User: How does a binder grip a site where a glycine-rich loop offers mostly bare backbone, next to hydrophobic side chains edged with positive charge? The target is the EIIB type-3 domain of the lactose-specific PTS component EIICB from Staphylococcus aureus.

Target: QTNVLVLCAGGGTSGLLANALNKAAEEYHVPVKAAAGGYGAHMDIMKEYQLIILAPQVASNYEDIKQDTDRLGIKLAKTQGAEYIKLTRDGQAALDFVQQQFEN

Starting minibinder: SKEELKIYKELYDALKNILNKTNELEKLKEMGEILKKKAEKFPEAKDFAELIAFISEKIGDAAQLRDIFKEIAEITKIHMKELEEAEEAESN

This is the structural model for those sequences.
Amino acid sequence: QTNVLVLCAGGGTSGLLANALNKAAEEYHVPVKAAAGGYGAHMDIMKEYQLIILAPQVASNYEDIKQDTDRLGIKLAKTQGAEYIKLTRDGQAALDFVQQQFEN
Amino acid sequence: SKEELKIYKELYDALKNILNKTNELEKLKEMGEILKKKAEKFPEAKDFAELIAFISEKIGDAAQLRDIFKEIAEITKIHMKELEEAEEAESN
Repeated sequence: QTNVLVLCAGGGTSGLLANALNKAAEEYHVPVKAAAGGYGAHMDIMKEYQLIILAPQVASNYEDIKQDTDRLGIKLAKTQGAEYIKLTRDGQAALDFVQQQFEN
Repeated sequence: SKEELKIYKELYDALKNILNKTNELEKLKEMGEILKKKAEKFPEAKDFAELIAFISEKIGDAAQLRDIFKEIAEITKIHMKELEEAEEAESN
């Protein structure tokens, strides 16, 4: 099972993306489970996840968090504005985005 | 493009205006529908319109809906900056 953590500034839109991922994962029988949080709340729970997705509002923190994710073997992705909005609405696109982070 | 940037600026301004005017759930939902219709006119903003429609319909808590509108406004501003940077790169 692939555990994915979505981080945004306030925790609202990350919940939308996590829900889109979980709903699509159930529909397509893909072993993905997503959780959501606000940036900063992730520090104690990072080890539970294989991928962290940064919403556009917190993408500027990418280099800071990458030091920790590289050390822990966690994949890290950031998103652009329109990309993130699409992912919250399109669960299949969201699953494709997740799978792409583990390719190569 | 300048047309695409204008669309997102109008969306950003409308989101900020709603957030300044009301905390009432029914008013937020009504304004969300107006935002959806404004964004729908432009294929470039289709995903934003769909998200606004979804949260306006599904979220029954005014504070939660308001917070998500704030996030969408921030993301819209970031997208506008991304578009400006892309156009500058193309012009050079």

Model: It has to replace the hydrogen bonds that polar groups lose on leaving water, while fitting closely over the nonpolar surface. Every structure and outcome here is computed, not measured in an experiment.

User: The first mutation in the binder is aspartate 67 to glutamine. Asp67 has no steady partner on the target.

Model: Computed binding is essentially unchanged, so the start remains the incumbent, the best design so far and the basis for the next round. Gln67 only grazes target Gly10 and Gly12, perhaps too lightly to matter.

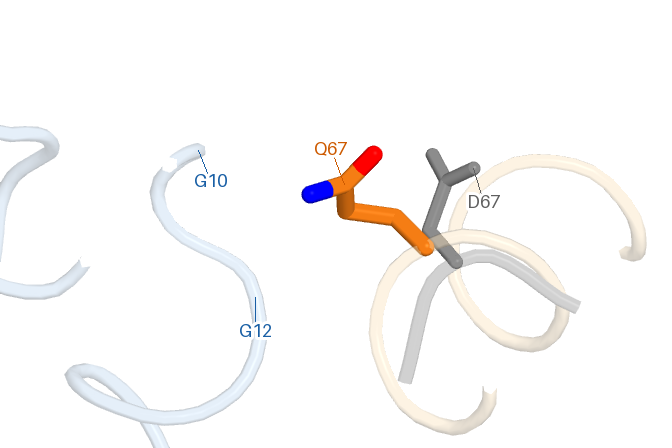
Aspartate 67 to glutamine, with the old side chain gray, the new one orange, and target Gly10 and Gly12 blue. These views use one predicted model apiece and draw its polar contacts as dashes; the text follows the consensus of the predictions, so the two can differ.

User: What about aspartate 47 to glutamate? Asp47 rests against target Lys86.

Model: That is a predicted loss. Glu47 forms salt bridges with target Lys86 and Arg89, while binder Phe54 loses Arg89. Exposed ion pairs may not repay the lost packing.

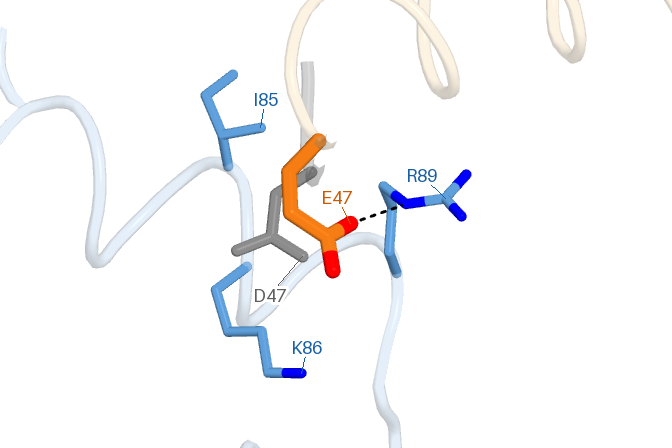
Aspartate 47 to glutamate, near target Ile85, Lys86 and Arg89.

User: Next come isoleucine 78 to valine and glutamate 82 to glutamine. Ile78 touches target Pro56 and Gln57; Glu82 meets target Gln80 and hydrogen-bonds to the Gly81 backbone.

Model: Computed binding goes down. Gln82 keeps both contacts, but Val78 reaches only Pro56. Either the shorter side chain or the missing charge could be responsible.

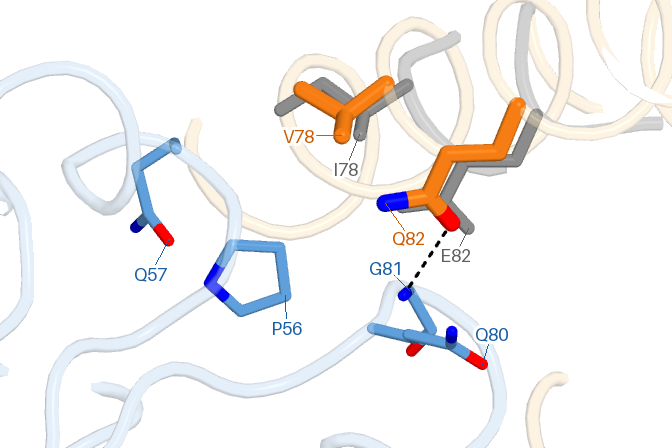
Isoleucine 78 to valine and glutamate 82 to glutamine, with target Pro56, Gln57, Gln80 and Gly81.

User: And isoleucine 78 to tyrosine, over the same proline and glutamine?

Model: This variant is expected to be a weaker binder. Tyr78 keeps both partners, but binder Glu71 loses its hydrogen bond to target Gln57, so the ring may disturb the local fit.

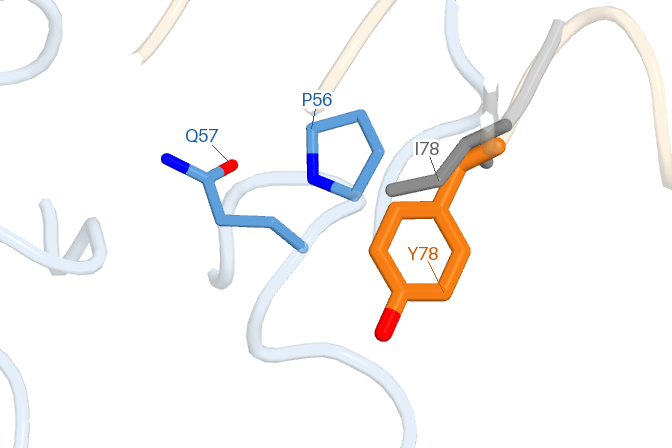
Isoleucine 78 to tyrosine, beside target Pro56 and Gln57.

User: Take leucine 51 to alanine with glutamate 71 to asparagine. Leu51 lies against target Ile85 and Arg89. Glu71 hydrogen-bonds to the target backbone at Gly12 and Thr13, and to the Thr13 and Gln57 side chains.

Model: The predicted loss is large. Ala51 gives up Ile85, and Asn71 keeps the side-chain hydrogen bonds but not the backbone ones. Both residues are plausibly too short, though their effects cannot be separated.

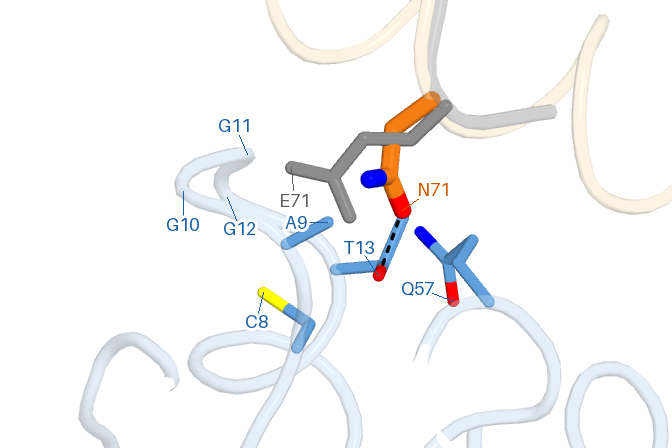
Glutamate 71 to asparagine, with target Cys8 through Thr13 and Gln57.

User: How about leucine 51 to tyrosine, at that same patch, plus glutamate 74 to histidine? Glu74 just brushes target Ala9 and Gln57.

Model: Computed binding goes down sharply. Tyr51 adds target Thr88 and His74 leans on Gln57, but binder Asp47, Phe54 and Ile55 lose their contacts. The bulky ring may push its neighbors away.

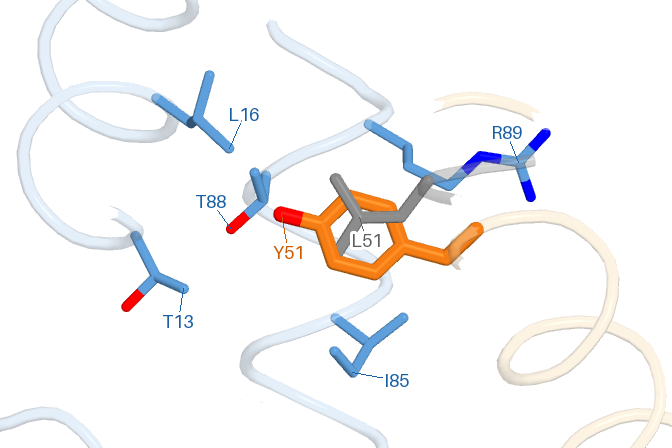
Leucine 51 to tyrosine, among target Leu16, Ile85, Thr88 and Arg89.

User: What does alanine 89 to glutamate do? This binder alanine makes no lasting target contact.

Model: Predicted binding holds level. Glu89 finds no partner either, which probably explains it.

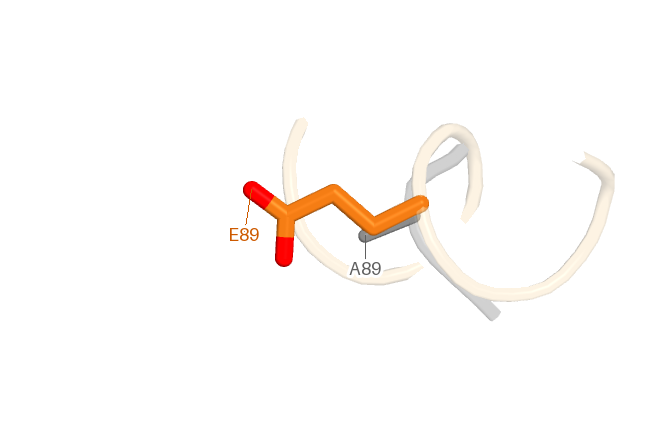
Alanine 89 to glutamate, with no target residue near enough to draw.

User: This round pairs glutamate 26 to lysine with phenylalanine 54 to glutamate. Glu26 is off the interface, and Phe54 lies against target Arg89.

Model: A slight predicted gain makes this the incumbent. Lys26 has no steady contact and Glu54 hardly reaches Arg89, but binder Glu50 now forms a salt bridge to that arginine. This may compensate for the ring, though neither mutation can be credited alone.

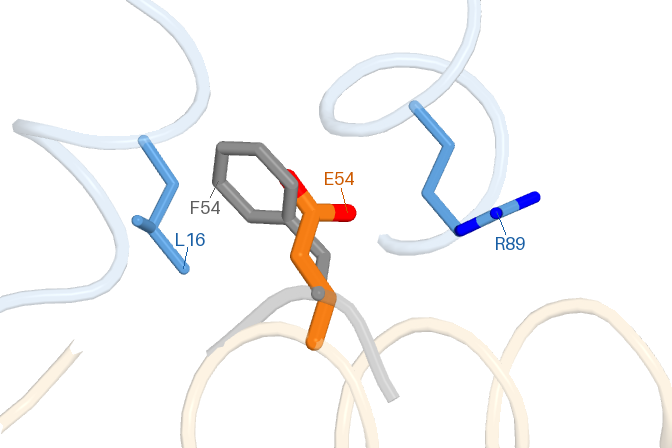
Phenylalanine 54 to glutamate, near target Leu16 and Arg89.

User: Now phenylalanine 42 to histidine, glutamate 54 to phenylalanine and aspartate 67 to glutamine. Phe42, in a loop, has no target partner, Glu54 skims target Arg89, and Asp67 here touches target Gly11.

Model: Together they are predicted to stabilize the complex, and all three join Lys26 in the incumbent. His42 stays off the interface, Phe54 regains Arg89, and Gln67 grazes target Gly10 and Gly12. Binder Glu71 recovers a backbone hydrogen bond to Gly12 that the previous incumbent lacks. The restored contacts may explain the gain.

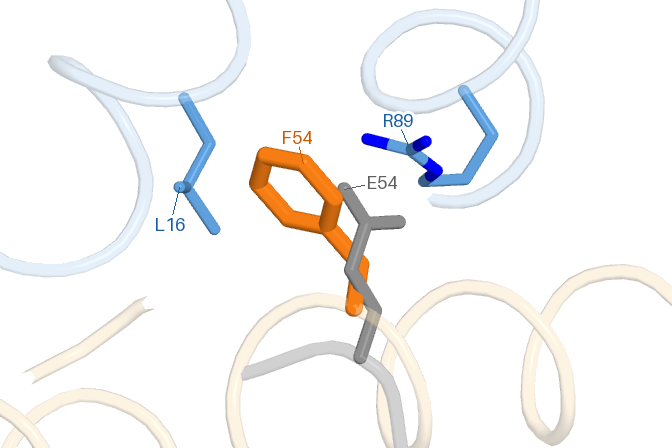
Glutamate 54 to phenylalanine, near target Leu16 and Arg89.

User: Consider phenylalanine 54 to glutamate, glutamate 71 to leucine and histidine 79 to threonine. On the target, Phe54 covers Arg89, Glu71 bonds to the backbone from Gly10 through Thr13, and His79 touches Ala82.

Model: This is expected to be a much weaker binder. Glu54 pairs with Arg89 and Thr79 bonds to the Ala82 backbone, but Leu71 trades the loop for target Leu16. Its side chain cannot accept hydrogen bonds, which is probably the main cost.

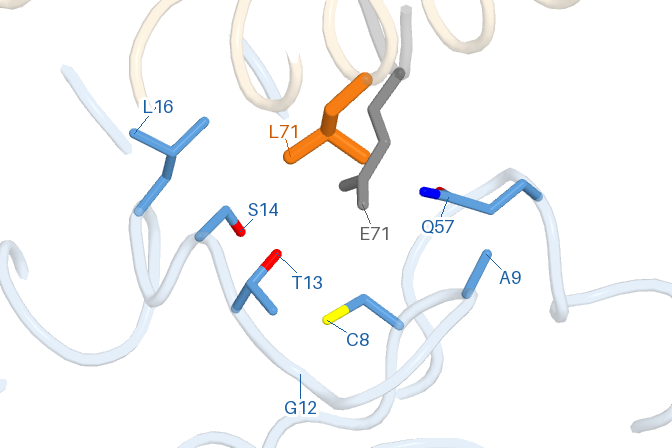
Glutamate 71 to leucine, with target Gly12, Thr13, Leu16 and neighbors.

User: What of aspartate 47 to lysine, isoleucine 75 to tryptophan and glutamate 82 to tyrosine? Asp47 meets target Lys86, Glu82 meets target Gln80 and Gly81, and Ile75 nestles among target Pro56, Gln57, Gly81, Tyr84 and Ile85.

Model: They are predicted to destabilize the complex severely. The binder cannot be placed reliably, so its contacts are unknown. Tryptophan might overfill the pocket, and lysine might repel Lys86.

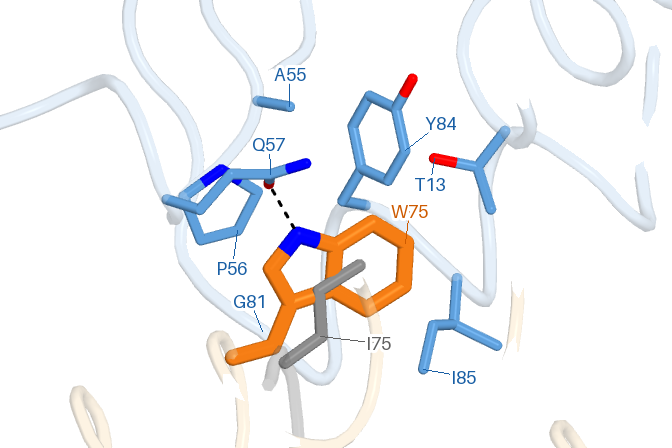
Isoleucine 75 to tryptophan, among target Pro56, Gln57, Gly81, Tyr84 and Ile85.

User: And aspartate 47 to valine, leucine 51 to lysine and glutamate 82 to serine? The acids have the partners just named, and Leu51 spans target Ile85 and Arg89.

Model: Computed binding goes far down, and the arrangement is again too uncertain to read. One possible cause is placing lysine beside a hydrophobic residue and an arginine.

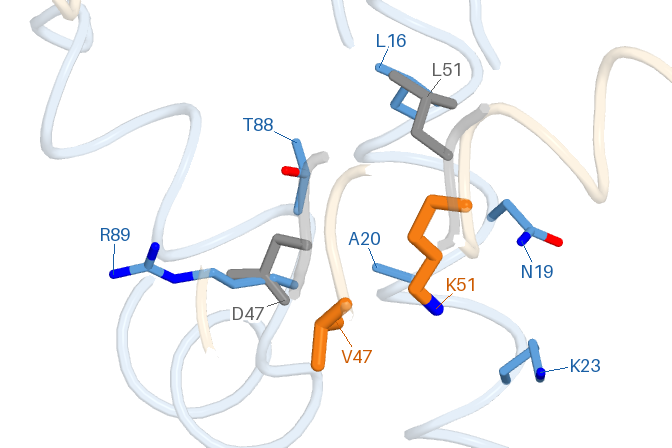
Leucine 51 to lysine and aspartate 47 to valine, with the old binder laid onto the new pose near target Leu16, Lys23 and Arg89.

User: Try leucine 51 to methionine with isoleucine 68 to methionine. Leu51 still meets target Ile85 and Arg89, while Ile68 touches target Gly12 and Leu16.

Model: The pair gives a predicted loss. Met51 adds target Leu16 and Met68 adds target Thr13, but binder Phe48 loses target Ala82 and Ile85. Longer, flexible chains may reach more while fitting less well.

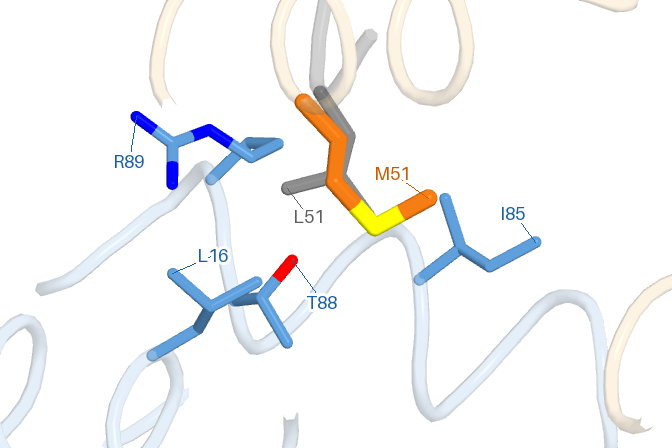
Leucine 51 to methionine, among target Leu16, Ile85, Thr88 and Arg89.

User: What happens with lysine 26 to glutamate alone? Lys26 has no steady target contact.

Model: Computed binding goes down, so lysine is favored here. Glu26 has no partner either, and contacts do not explain the difference.

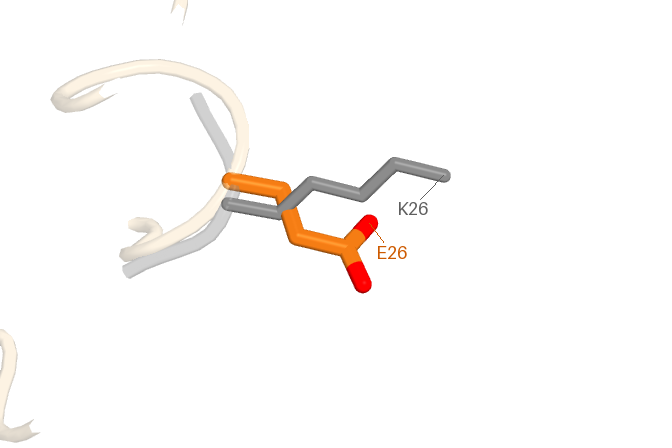
Lysine 26 to glutamate, with no target residue near enough to draw.

User: Next are isoleucine 68 to serine and isoleucine 75 to valine. Ile68 covers target Gly12 and Leu16, and Ile75 fills the pocket around target Pro56 and Tyr84.

Model: The result is expected to be a weaker binder. Ser68 hydrogen-bonds to the Gly12 backbone but leaves Leu16, and Val75 no longer reaches target Gln57. Reduced hydrophobic burial is a likely reason.

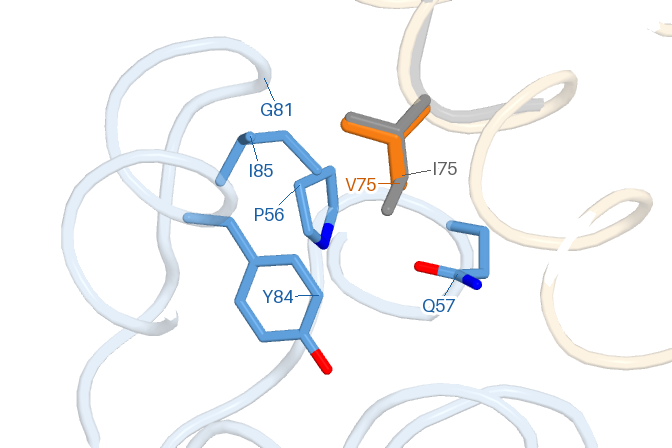
Isoleucine 75 to valine, among target Pro56, Gln57, Gly81, Tyr84 and Ile85.

User: How about phenylalanine 48 to tyrosine, isoleucine 68 to alanine and glutamate 71 to arginine? On the target, Phe48 touches Ala82 and Ile85, Ile68 touches Gly12 and Leu16, and Glu71 holds the loop.

Model: That brings a large predicted loss. Tyr48 keeps only Ile85, Ala68 shifts to target Thr13, and Arg71 bonds only to the backbone of target Gly10. A cation probably suits the loop's backbone NH groups poorly, although all three mutations may contribute.

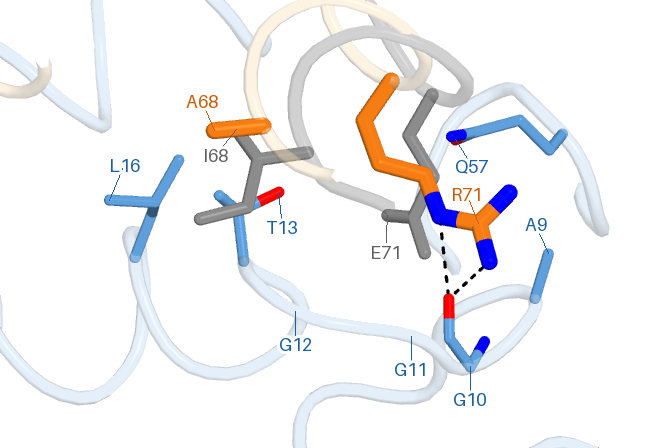
Glutamate 71 to arginine and isoleucine 68 to alanine, with target Ala9 through Thr13, Leu16 and Gln57.

User: Take glutamine 67 to aspartate with histidine 79 to aspartate. Gln67 brushes target Gly10 and Gly12, and His79 rests on target Ala82.

Model: These are predicted to destabilize the complex greatly. Asp67 has no steady partner, Asp79 bonds to the target backbone at Gly81 and Ala82, and binder Phe48 loses its packing. The new bonds may come at that ring's expense.

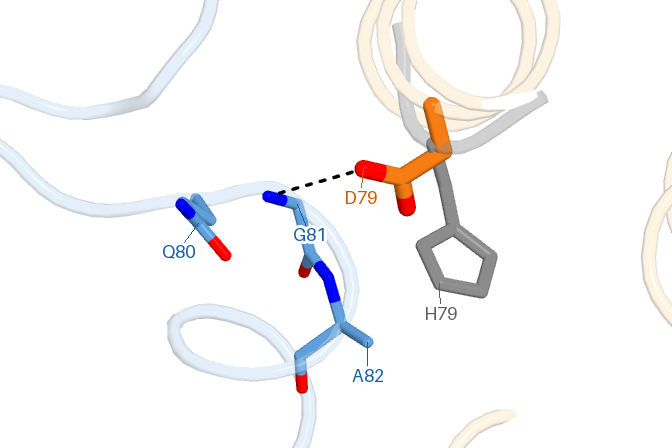
Histidine 79 to aspartate, beside target Gln80, Gly81 and Ala82.

User: What about phenylalanine 48 to tryptophan, where the ring meets target Ala82 and Ile85?

Model: Computed binding goes up, and Trp48 enters the incumbent. Its partners are the same, so the larger ring may simply cover them more fully.

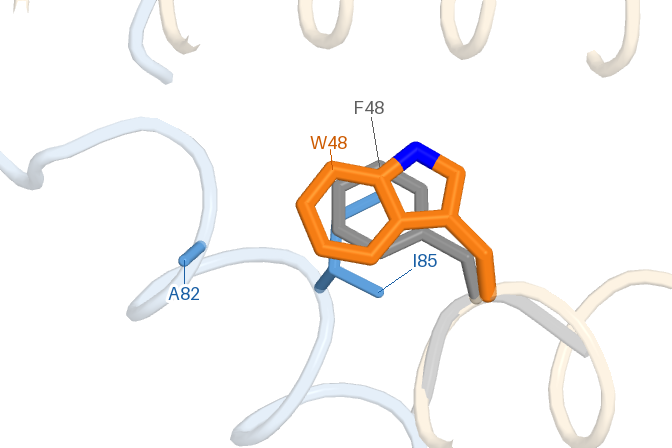
Phenylalanine 48 to tryptophan, beside target Ala82 and Ile85.

User: And alanine 14 to glycine with tryptophan 48 to phenylalanine? Binder Ala14 is off the interface, and Trp48 covers target Ala82 and Ile85.

Model: Predicted binding is about the same, so the incumbent stays. Gly14 has no target partner, and Phe48 keeps both contacts. Either glycine offsets the smaller ring, or tryptophan's advantage is less secure than it seems.

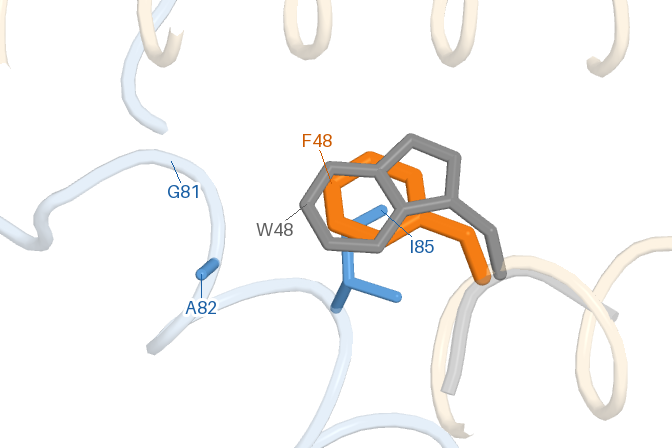
Tryptophan 48 to phenylalanine, beside target Gly81, Ala82 and Ile85.

User: Which design ranks highest overall?

Model: The one combining glutamate 26 to lysine, phenylalanine 42 to histidine, phenylalanine 48 to tryptophan and aspartate 67 to glutamine. It is expected to be a much stronger binder than the start, and its interface is predicted with confidence.

Final design: SKEELKIYKELYDALKNILNKTNELKKLKEMGEILKKKAEKHPEAKDWAELIAFISEKIGDAAQLRQIFKEIAEITKIHMKELEEAEEAESN

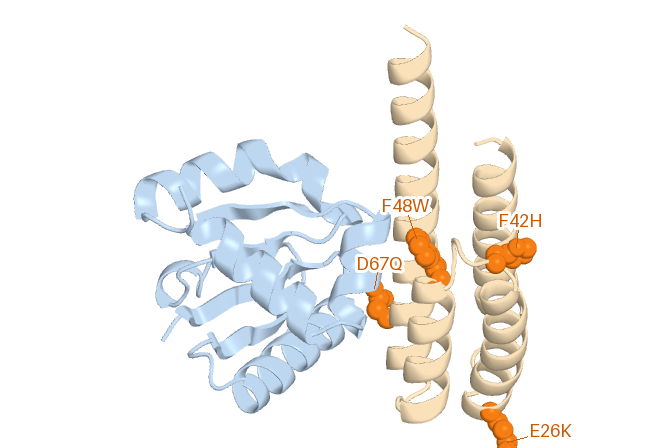
The final complex, with the target pale blue, the binder pale orange and side chains that differ from the start as orange spheres.

User: So what does this target want from a binder?

Model: On the binder's fourth helix, the predictions favor Glu71, whose carboxylate accepts hydrogen bonds from the target's glycine-rich loop. Around it they favor medium, branched hydrophobic side chains: Ile68 against target Leu16, Ile75 in the pocket by target Tyr84, and Ile78 over target Pro56 and Gln57. Binder His79 and Glu82 hold the target's Gln80 to Ala82 stretch.

On the third helix, they favor an aromatic ring at 48, tentatively tryptophan, and Leu51 over target Ile85. Binder Phe54 covers target Arg89, and the short Asp47 sits by target Lys86. Away from the interface, binder Lys26 is preferred to glutamate.

They disfavor replacing Glu71, resizing Leu51 or Ile75, and gaining polar contacts at the cost of packing, though most of that evidence comes from combined mutations.